# Mutating a minibinder against an acyl-CoA thioester hydrolase

The target was an acyl-CoA thioester hydrolase from Actinomycetes. Its binding site comprised a stretch of β-strand and a few neighbouring helical residues.

Target sequence: MRHTVAVPMRWSDMDAYQHINNVAFLGYFEMARVDLFFDQPTHDEKTGLRRGIVVASHEIAYKRSVVYDAEPLEVQIWVSNVRAAAFTCHYELFDHGQLAVTGSTLLVPVDFALNRPRRLTPEEKVFLAKYLED

Starting minibinder, 76 residues: GAEAFRDRIAAFLRARGFDPEVEAREDGDRVVVFVRGSRRRPDGSPAPLEVAVEYRKPYEGAMAAVRRHAEAALAQ

This is the structural model for those sequences.
Amino acid sequence: MRHTVAVPMRWSDMDAYQHINNVAFLGYFEMARVDLFFDQPTHDEKTGLRRGIVVASHEIAYKRSVVYDAEPLEVQIWVSNVRAAAFTCHYELFDHGQLAVTGSTLLVPVDFALNRPRRLTPEEKVFLAKYLED
Amino acid sequence: GAEAFRDRIAAFLRARGFDPEVEAREDGDRVVVFVRGSRRRPDGSPAPLEVAVEYRKPYEGAMAAVRRHAEAALAQ
Repeated sequence: MRHTVAVPMRWSDMDAYQHINNVAFLGYFEMARVDLFFDQPTHDEKTGLRRGIVVASHEIAYKRSVVYDAEPLEVQIWVSNVRAAAFTCHYELFDHGQLAVTGSTLLVPVDFALNRPRRLTPEEKVFLAKYLED
Repeated sequence: GAEAFRDRIAAFLRARGFDPEVEAREDGDRVVVFVRGSRRRPDGSPAPLEVAVEYRKPYEGAMAAVRRHAEAALAQ
């Protein structure tokens, strides 16, 4: 299923063209990842991704310009390609109900204590499976 | 380097009828690419492309990403 997050904009996110800076959308997607992976009430160290993940790559496609507004953006986040040691997040960002920006992030689980890549646990895979869209 | 990769992306997009602006730079072991451009579809409508990608070297990952976005823009 898709997880939906309301992400507030900041006026300072606008650039010289009077639109939300392209780089700001990385931050909005990060907020959606934090909400999904760290801030859910049912997360614990075994079932959530609090053990750690890092970004290996990202892609963003800009469909429409976004102008600052007090109304939060709607970000829908889901996952795909859950493998032994990687998975992909996907985002659709809506401004006043219109799709404005899409993106994806390749994520790699890490062990914070050892500071090295690790495999996803069975519990993490079960958690991620809830957010597959196919 | 990044300048040769930028030129490769621009040539790829021009061959597909886009009028691209391409920026590419290296950031450590990563390549960062921004592409803006458009093309006319056969029905005369615009097919805009505006994407940013960041990938670990070598450049083939970033090239594959640009290709996917260009193909998606043409399919709409």

All structures and binding outcomes here were computed rather than measured.

The site ran along target V55 to Y62, with N22, V23 and L26 forming the helical part. The binder's third strand paired with the target strand, making backbone hydrogen bonds from E50, A52 and E54 to target Y62, I60 and H58, respectively. From the binder's second helix, A65, R68 and H69 met target E59. From its second strand, R30 hydrogen-bonded to the backbone of target V55 and A56, and F34 rested on target Y62.

## Trial 1: V51L

Binder V51, on the third strand, sat against target A61, and leucine lengthened it by one carbon. All told, the V51L variant was predicted to bind more weakly than the starting design. It had no reliable bound structure, so I could only suspect that leucine fitted these surroundings less well than the compact, strand-favouring valine.

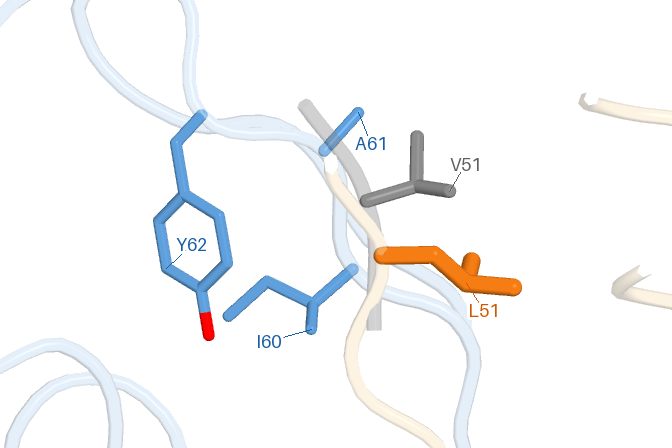
V51L beside target I60, A61 and Y62, with the old side chain in gray, the new one in orange and target residues in blue. Each close-up shows one of several predicted models, with close polar atoms joined by dashes; the text goes by what most predictions agree on, which may be fewer bonds.

## Trial 2: E50Q

Binder E50 lay against target Y62 and paired with its backbone. Glutamine kept the shape but removed the charge. In the prediction, E50Q left the binder holding about as tightly as the starting design, and it was not kept. Both contacts survived, suggesting that neither needed the charge.

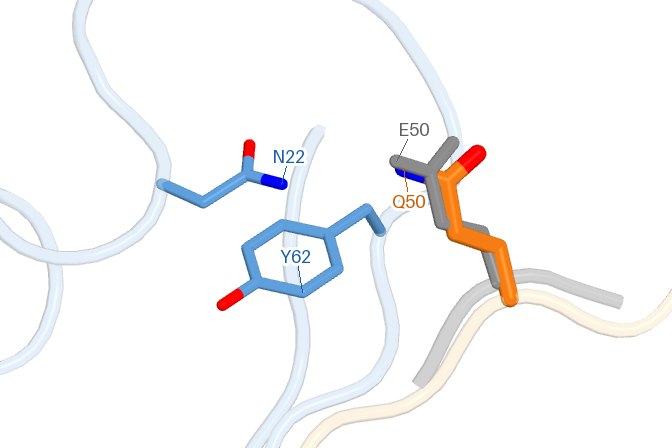
E50Q with target N22 and Y62.

## Trial 3: E54L

Further along the strand, binder E54 leaned on target H58 and hydrogen-bonded to its backbone. Carrying E54L, the binder was predicted to be stronger than the starting design, and it became the best design so far.

Leucine kept both contacts, although binder R30 lost its hydrogen bond and packing with target A56. A nonpolar side chain may have suited the histidine ring better, since it costs less to withdraw from water than a carboxylate.

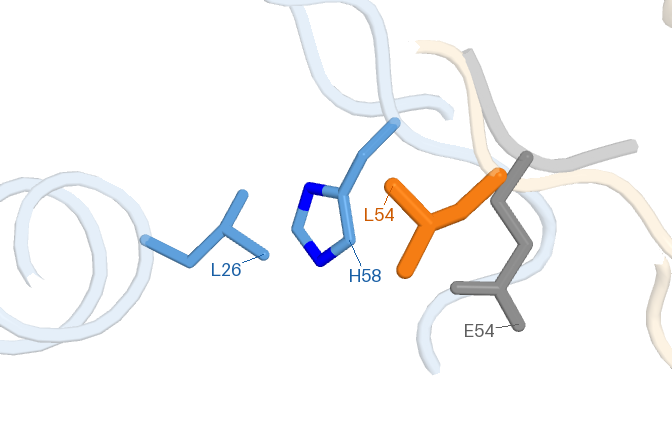
E54L with target L26 and H58.

## Trial 4: E50Q

Binder E50, still paired with and resting on target Y62, was changed to glutamine in the design containing L54. The mutation was expected to leave the complex essentially unchanged, and E50 stayed. The same contacts persisted, again implying little role for the charge.

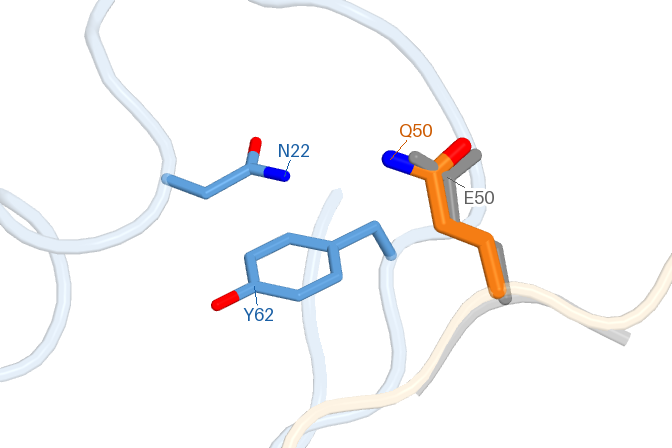
E50Q near target N22 and Y62.

## Trial 5: V53K, L54H, Y55F and R56I

Four consecutive strand residues changed. Binder V53 had touched target E59, L54 had paired with H58, Y55 had covered S57 and E59 while hydrogen-bonding to the latter, and R56 had grazed target V55 and A56. Predicted affinity fell far below that of the best design so far.

No dependable binding mode emerged. The variant lost the tyrosine hydroxyl and made two nonpolar positions polar, but I could not assign the damage to any one mutation.

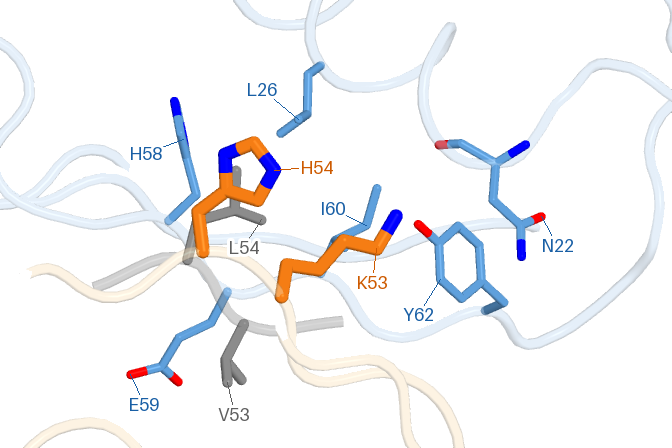
L54H and V53K overlaid on the earlier design's pose, with target N22, L26, H58, E59, I60 and Y62.

## Trial 6: V51L

Leucine again replaced binder V51 against target A61, this time with L54 present. V51L was expected to weaken the complex relative to the best design so far, and was set aside. L51 only brushed target I60, A61 and Y62, and binder V53 came away from target E59. The longer side chain apparently seated poorly in this design and disturbed its neighbour.

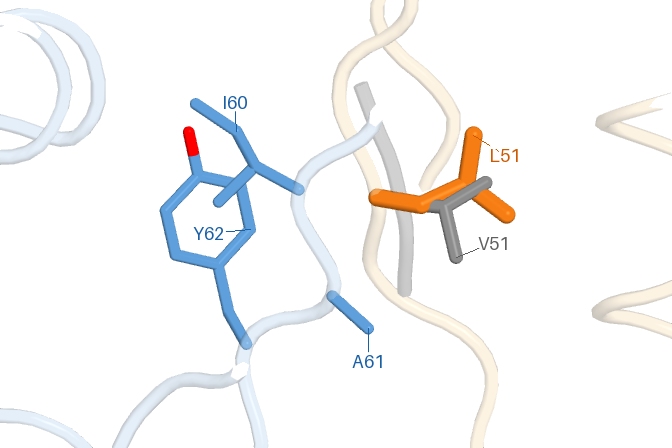
V51L with target I60, A61 and Y62.

## Trial 7: R56H

Binder R56, on the third strand, made only glancing contact with target V55 and A56. Histidine offered a shorter, mostly neutral side chain. As modelled, R56H left the binder attached less tightly than the best design so far. Its placement became uncertain, and the arginine's sparse contacts did not explain the loss.

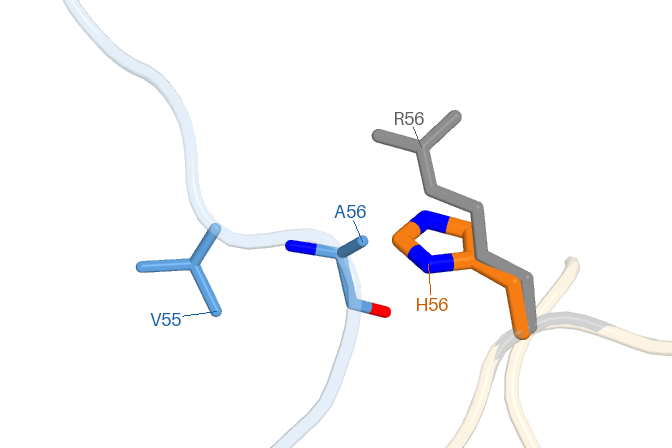
R56H with target V55 and A56.

## Trial 8: F34M, A52K, Y55D and R68E

Binder F34 had no consistent target contact at this stage, while A52 paired with target I60 and touched Y62. Binder Y55 lay over target S57 and hydrogen-bonded to E59, with which R68 formed a salt bridge. Carrying these four mutations, the binder was predicted to be far weaker than the best design so far.

The complex could not be modelled with confidence. Turning two partners of target E59 into acids plausibly caused repulsion, though the mutations were not tested separately.

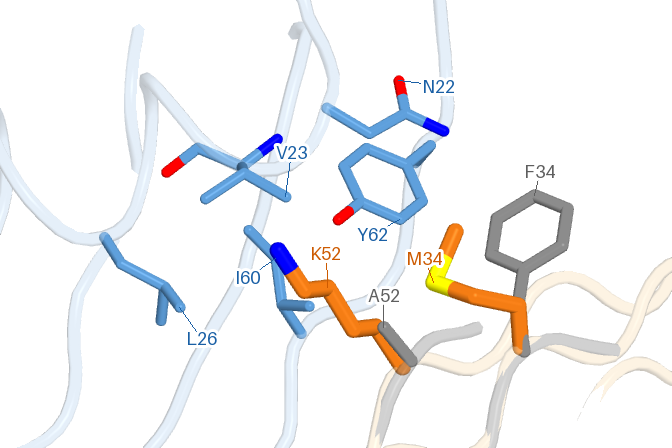
A52K and F34M superimposed on the earlier design's pose, with target N22, V23, L26, I60 and Y62.

## Trial 9: F34V, A52Y, V53P and A65L

Binder A52 met target I60 and Y62, V53 and the helical A65 both touched target E59, and F34 lacked a steady partner. Together, the mutations were expected to weaken the complex greatly, and none was kept.

No convincing bound arrangement remained. Proline tends to distort a β-strand, and leucine at position 65 might have crowded target E59, but neither effect was isolated.

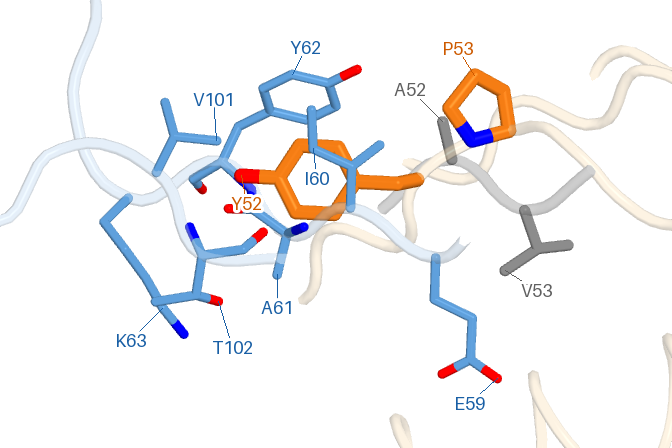
A52Y and V53P placed on the earlier design's pose, with target E59, I60, A61, Y62, K63, V101 and T102.

## Trial 10: V51N

Asparagine put a polar amide where binder V51 touched target A61. Computed affinity dropped steeply from the best design so far, and the binder had no well-defined position. An alanine methyl offers an amide no hydrogen bond, and asparagine favours strands less than valine does, so both effects may have contributed.

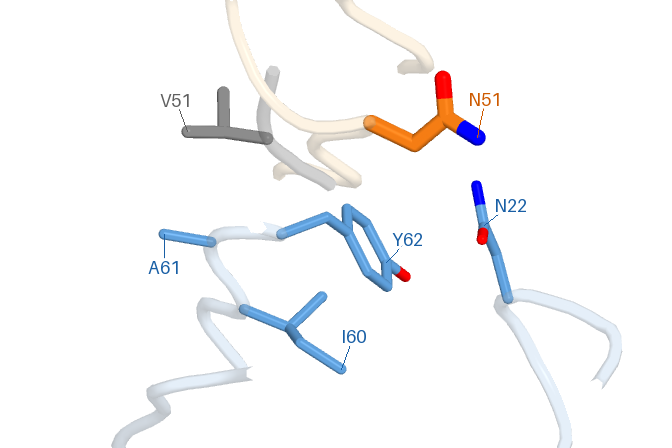
V51N overlaid on the earlier design's pose, with target N22, I60, A61 and Y62.

## Trial 11: A52N

Binder A52 shared backbone hydrogen bonding with target I60 and sat against Y62. Asparagine made it larger and polar. All told, the A52N variant was predicted to bind much more weakly than the best design so far. Without a trustworthy structure, my inference was that the amide lost water beside these largely nonpolar residues and gained no partner in return.

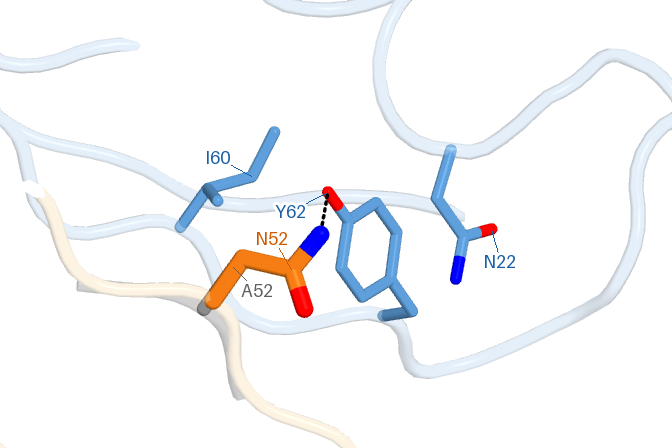
A52N with target N22, I60 and Y62.

## Trial 12: H69E

Binder H69, on the second helix, hydrogen-bonded to target E59. In the prediction, changing it to glutamate left the binder holding far less tightly than the best design so far. The new contacts could not be established, but a hydrogen bond had probably given way to repulsion between two carboxylates.

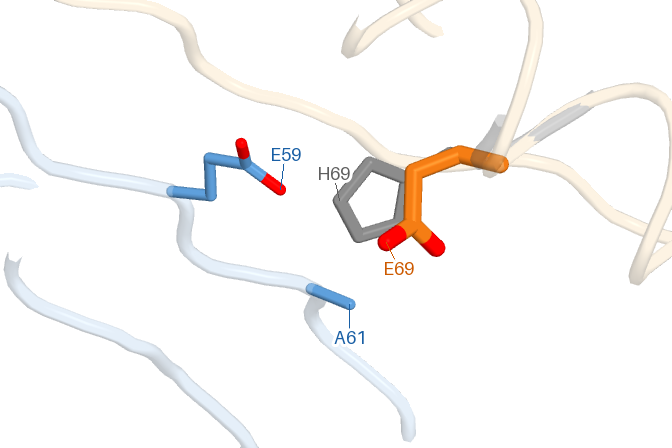
H69E placed on the earlier design's pose, with target E59 and A61.

## Trial 13: L54A

Binder L54, which paired with and leaned on target H58, was trimmed to a methyl group. Carrying L54A, the binder was expected to be weaker than the best design so far. Its bound position was unresolved. Alanine can make the same backbone bonds, so the loss suggested that leucine's nonpolar bulk had been useful.

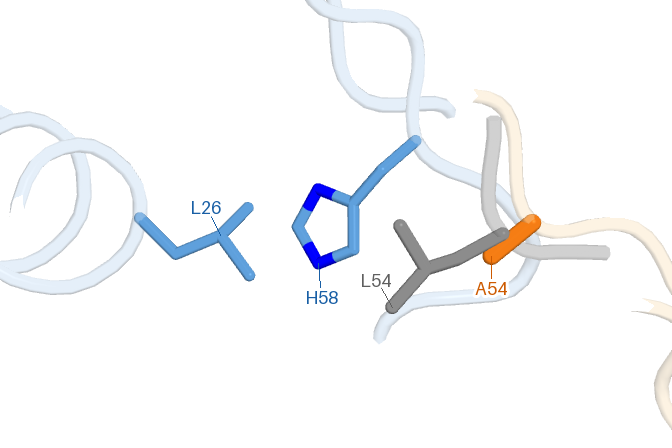
L54A with target L26 and H58.

## Trial 14: Y55W

Binder Y55 covered target S57 and E59 and hydrogen-bonded to E59. Tryptophan enlarged the ring system and removed the hydroxyl. Y55W was expected to weaken the complex severely, so tyrosine stayed. No reliable geometry emerged, but the indole may have been too broad, or unable to place its hydrogen-bond donor where the hydroxyl had been.

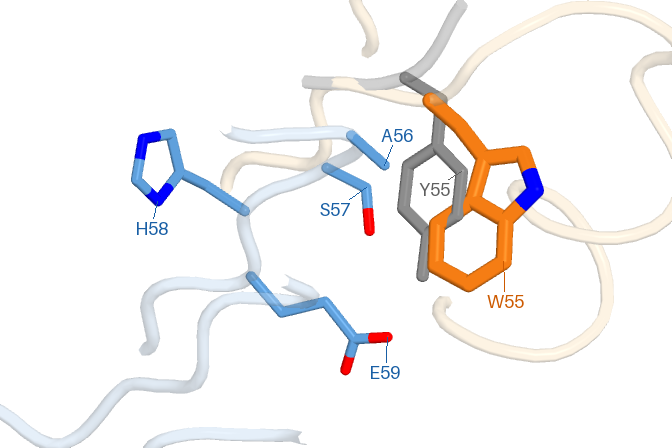
Y55W with target A56, S57, H58 and E59.

## Trial 15: R56D

Aspartate reversed the charge of binder R56, which just reached target V55 and A56. Predicted affinity was much poorer than for the best design so far, with no clear binding mode. Such light contacts could not account for so large an effect.

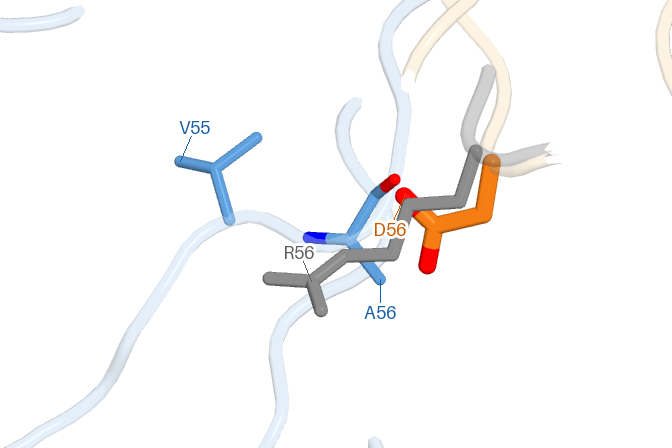
R56D beside target V55 and A56.

## Trial 16: R56L

Leucine offered a nonpolar side chain where binder R56 skimmed target V55 and A56. All told, the R56L variant was predicted to bind far more weakly than the best design so far, and it could not be placed reliably. With histidine, aspartate and leucine all losing, arginine's charge or reach may have mattered, perhaps within the binder itself.

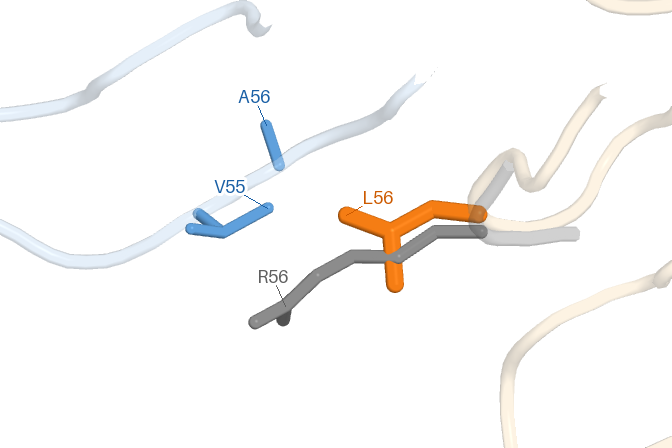
R56L near target V55 and A56.

## Trial 17: A52L

Leucine added nonpolar bulk at binder A52, which paired with target I60 and touched Y62. As modelled, A52L left the binder gripping far more tightly, and the variant with both L52 and L54 became the best design so far.

L52 kept the same partners, so the gain probably came from fuller packing against the tyrosine ring. The similarly sized asparagine had done badly, which pointed to hydrophobic character rather than size alone.

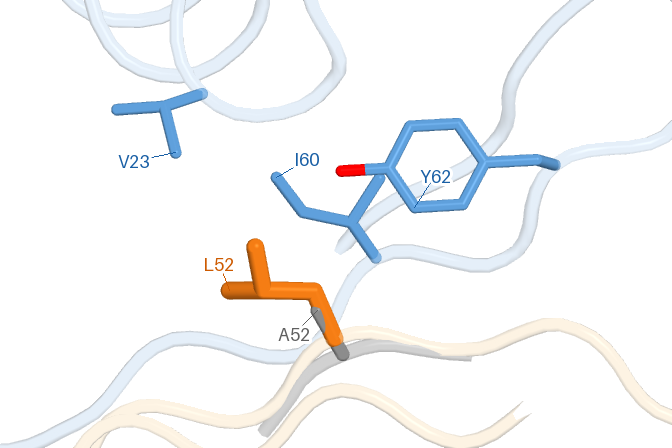
A52L with target V23, I60 and Y62.

## Trial 18: H69R

Binder H69 now pressed against target E59 as well as hydrogen-bonding to it. Arginine offered that acid a positive charge. Carrying H69R, the binder was predicted to be much weaker than the best design so far, and lacked a credible bound structure. Since both charges had fared badly here, histidine's compact shape and bonding geometry seemed to matter most.

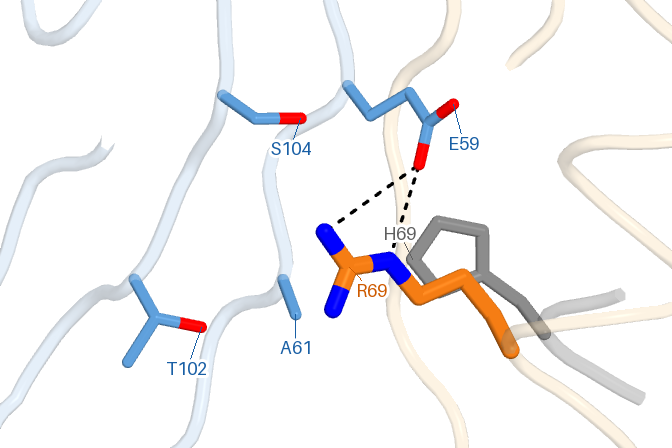
H69R with target E59, A61, T102 and S104.

## Trial 19: A24V, E50Q, V51L and L54W

Binder A24, on the first strand, had no regular target contact, while E50, V51 and L54 met target Y62, A61 and H58, respectively. The four mutations were expected to strengthen the complex over the best design so far, and all were kept.

W54 retained the backbone bond to target H58 and spread across V55, A56, S57 and H58. Q50 and L51 preserved their predecessors' contacts, and V24 gained no steady one. Binder L52 now also reached target V23, and F34 switched from target Y62 to V23. Tryptophan's broad surface was a plausible contributor, but it was never tested alone. L51, twice unfavourable by itself, either fitted these new surroundings or had its cost outweighed.

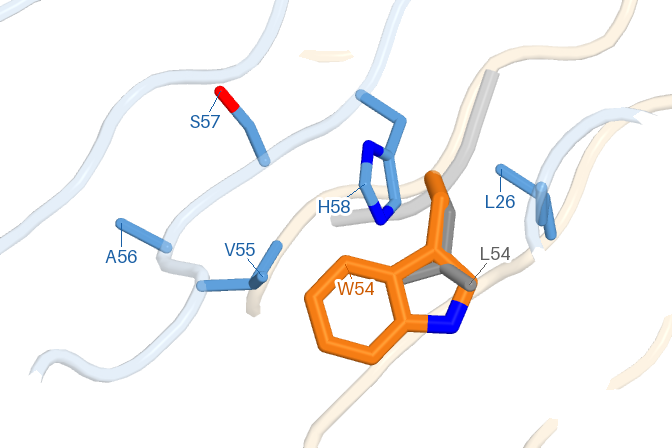
L54W with target L26, V55, A56, S57 and H58.

## The resulting design: A24V, E50Q, V51L, A52L and E54W

The design from trial 19 was the best overall, with a confidently modelled interface and far stronger predicted binding than the starting design.

Final sequence: GAEAFRDRIAAFLRARGFDPEVEVREDGDRVVVFVRGSRRRPDGSPAPLQLLVWYRKPYEGAMAAVRRHAEAALAQ

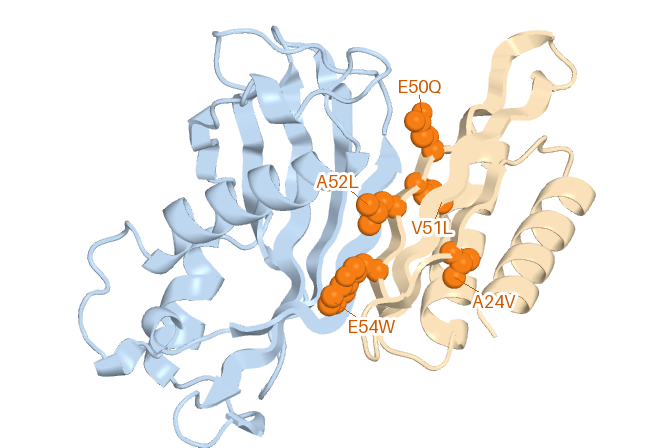
The whole final complex, with the target in pale blue, the binder in pale orange and side chains that differ from the start as orange spheres.

## What this target wants from a binder

The predictions favoured a binder strand paired through positions 50, 52 and 54 with the backbone of target Y62, I60 and H58. Leucine at 52, finally lying against target Y62 and V23, gave the largest gain from a single mutation. Position 54 suited a substantial hydrophobic side chain: leucine beat glutamate and alanine, and tryptophan belonged to the best combination. Position 50 accepted glutamate or glutamine. Position 51 favoured a nonpolar residue against target A61, with valine ahead whenever it alone was changed.

Around target E59, the favoured binder kept Y55, A65, R68 and H69, supplying hydrogen bonds, packing and a salt bridge. It also kept R30 on the backbone of target V55, and R56, whose importance the contacts did not explain.

The predictions argued against asparagine at binder position 51 or 52, tryptophan at 55, glutamate or arginine at 69, and replacing R56. Proline in the pairing strand and acids at binder positions 55 and 68 also looked risky, though that evidence came only from combined mutations.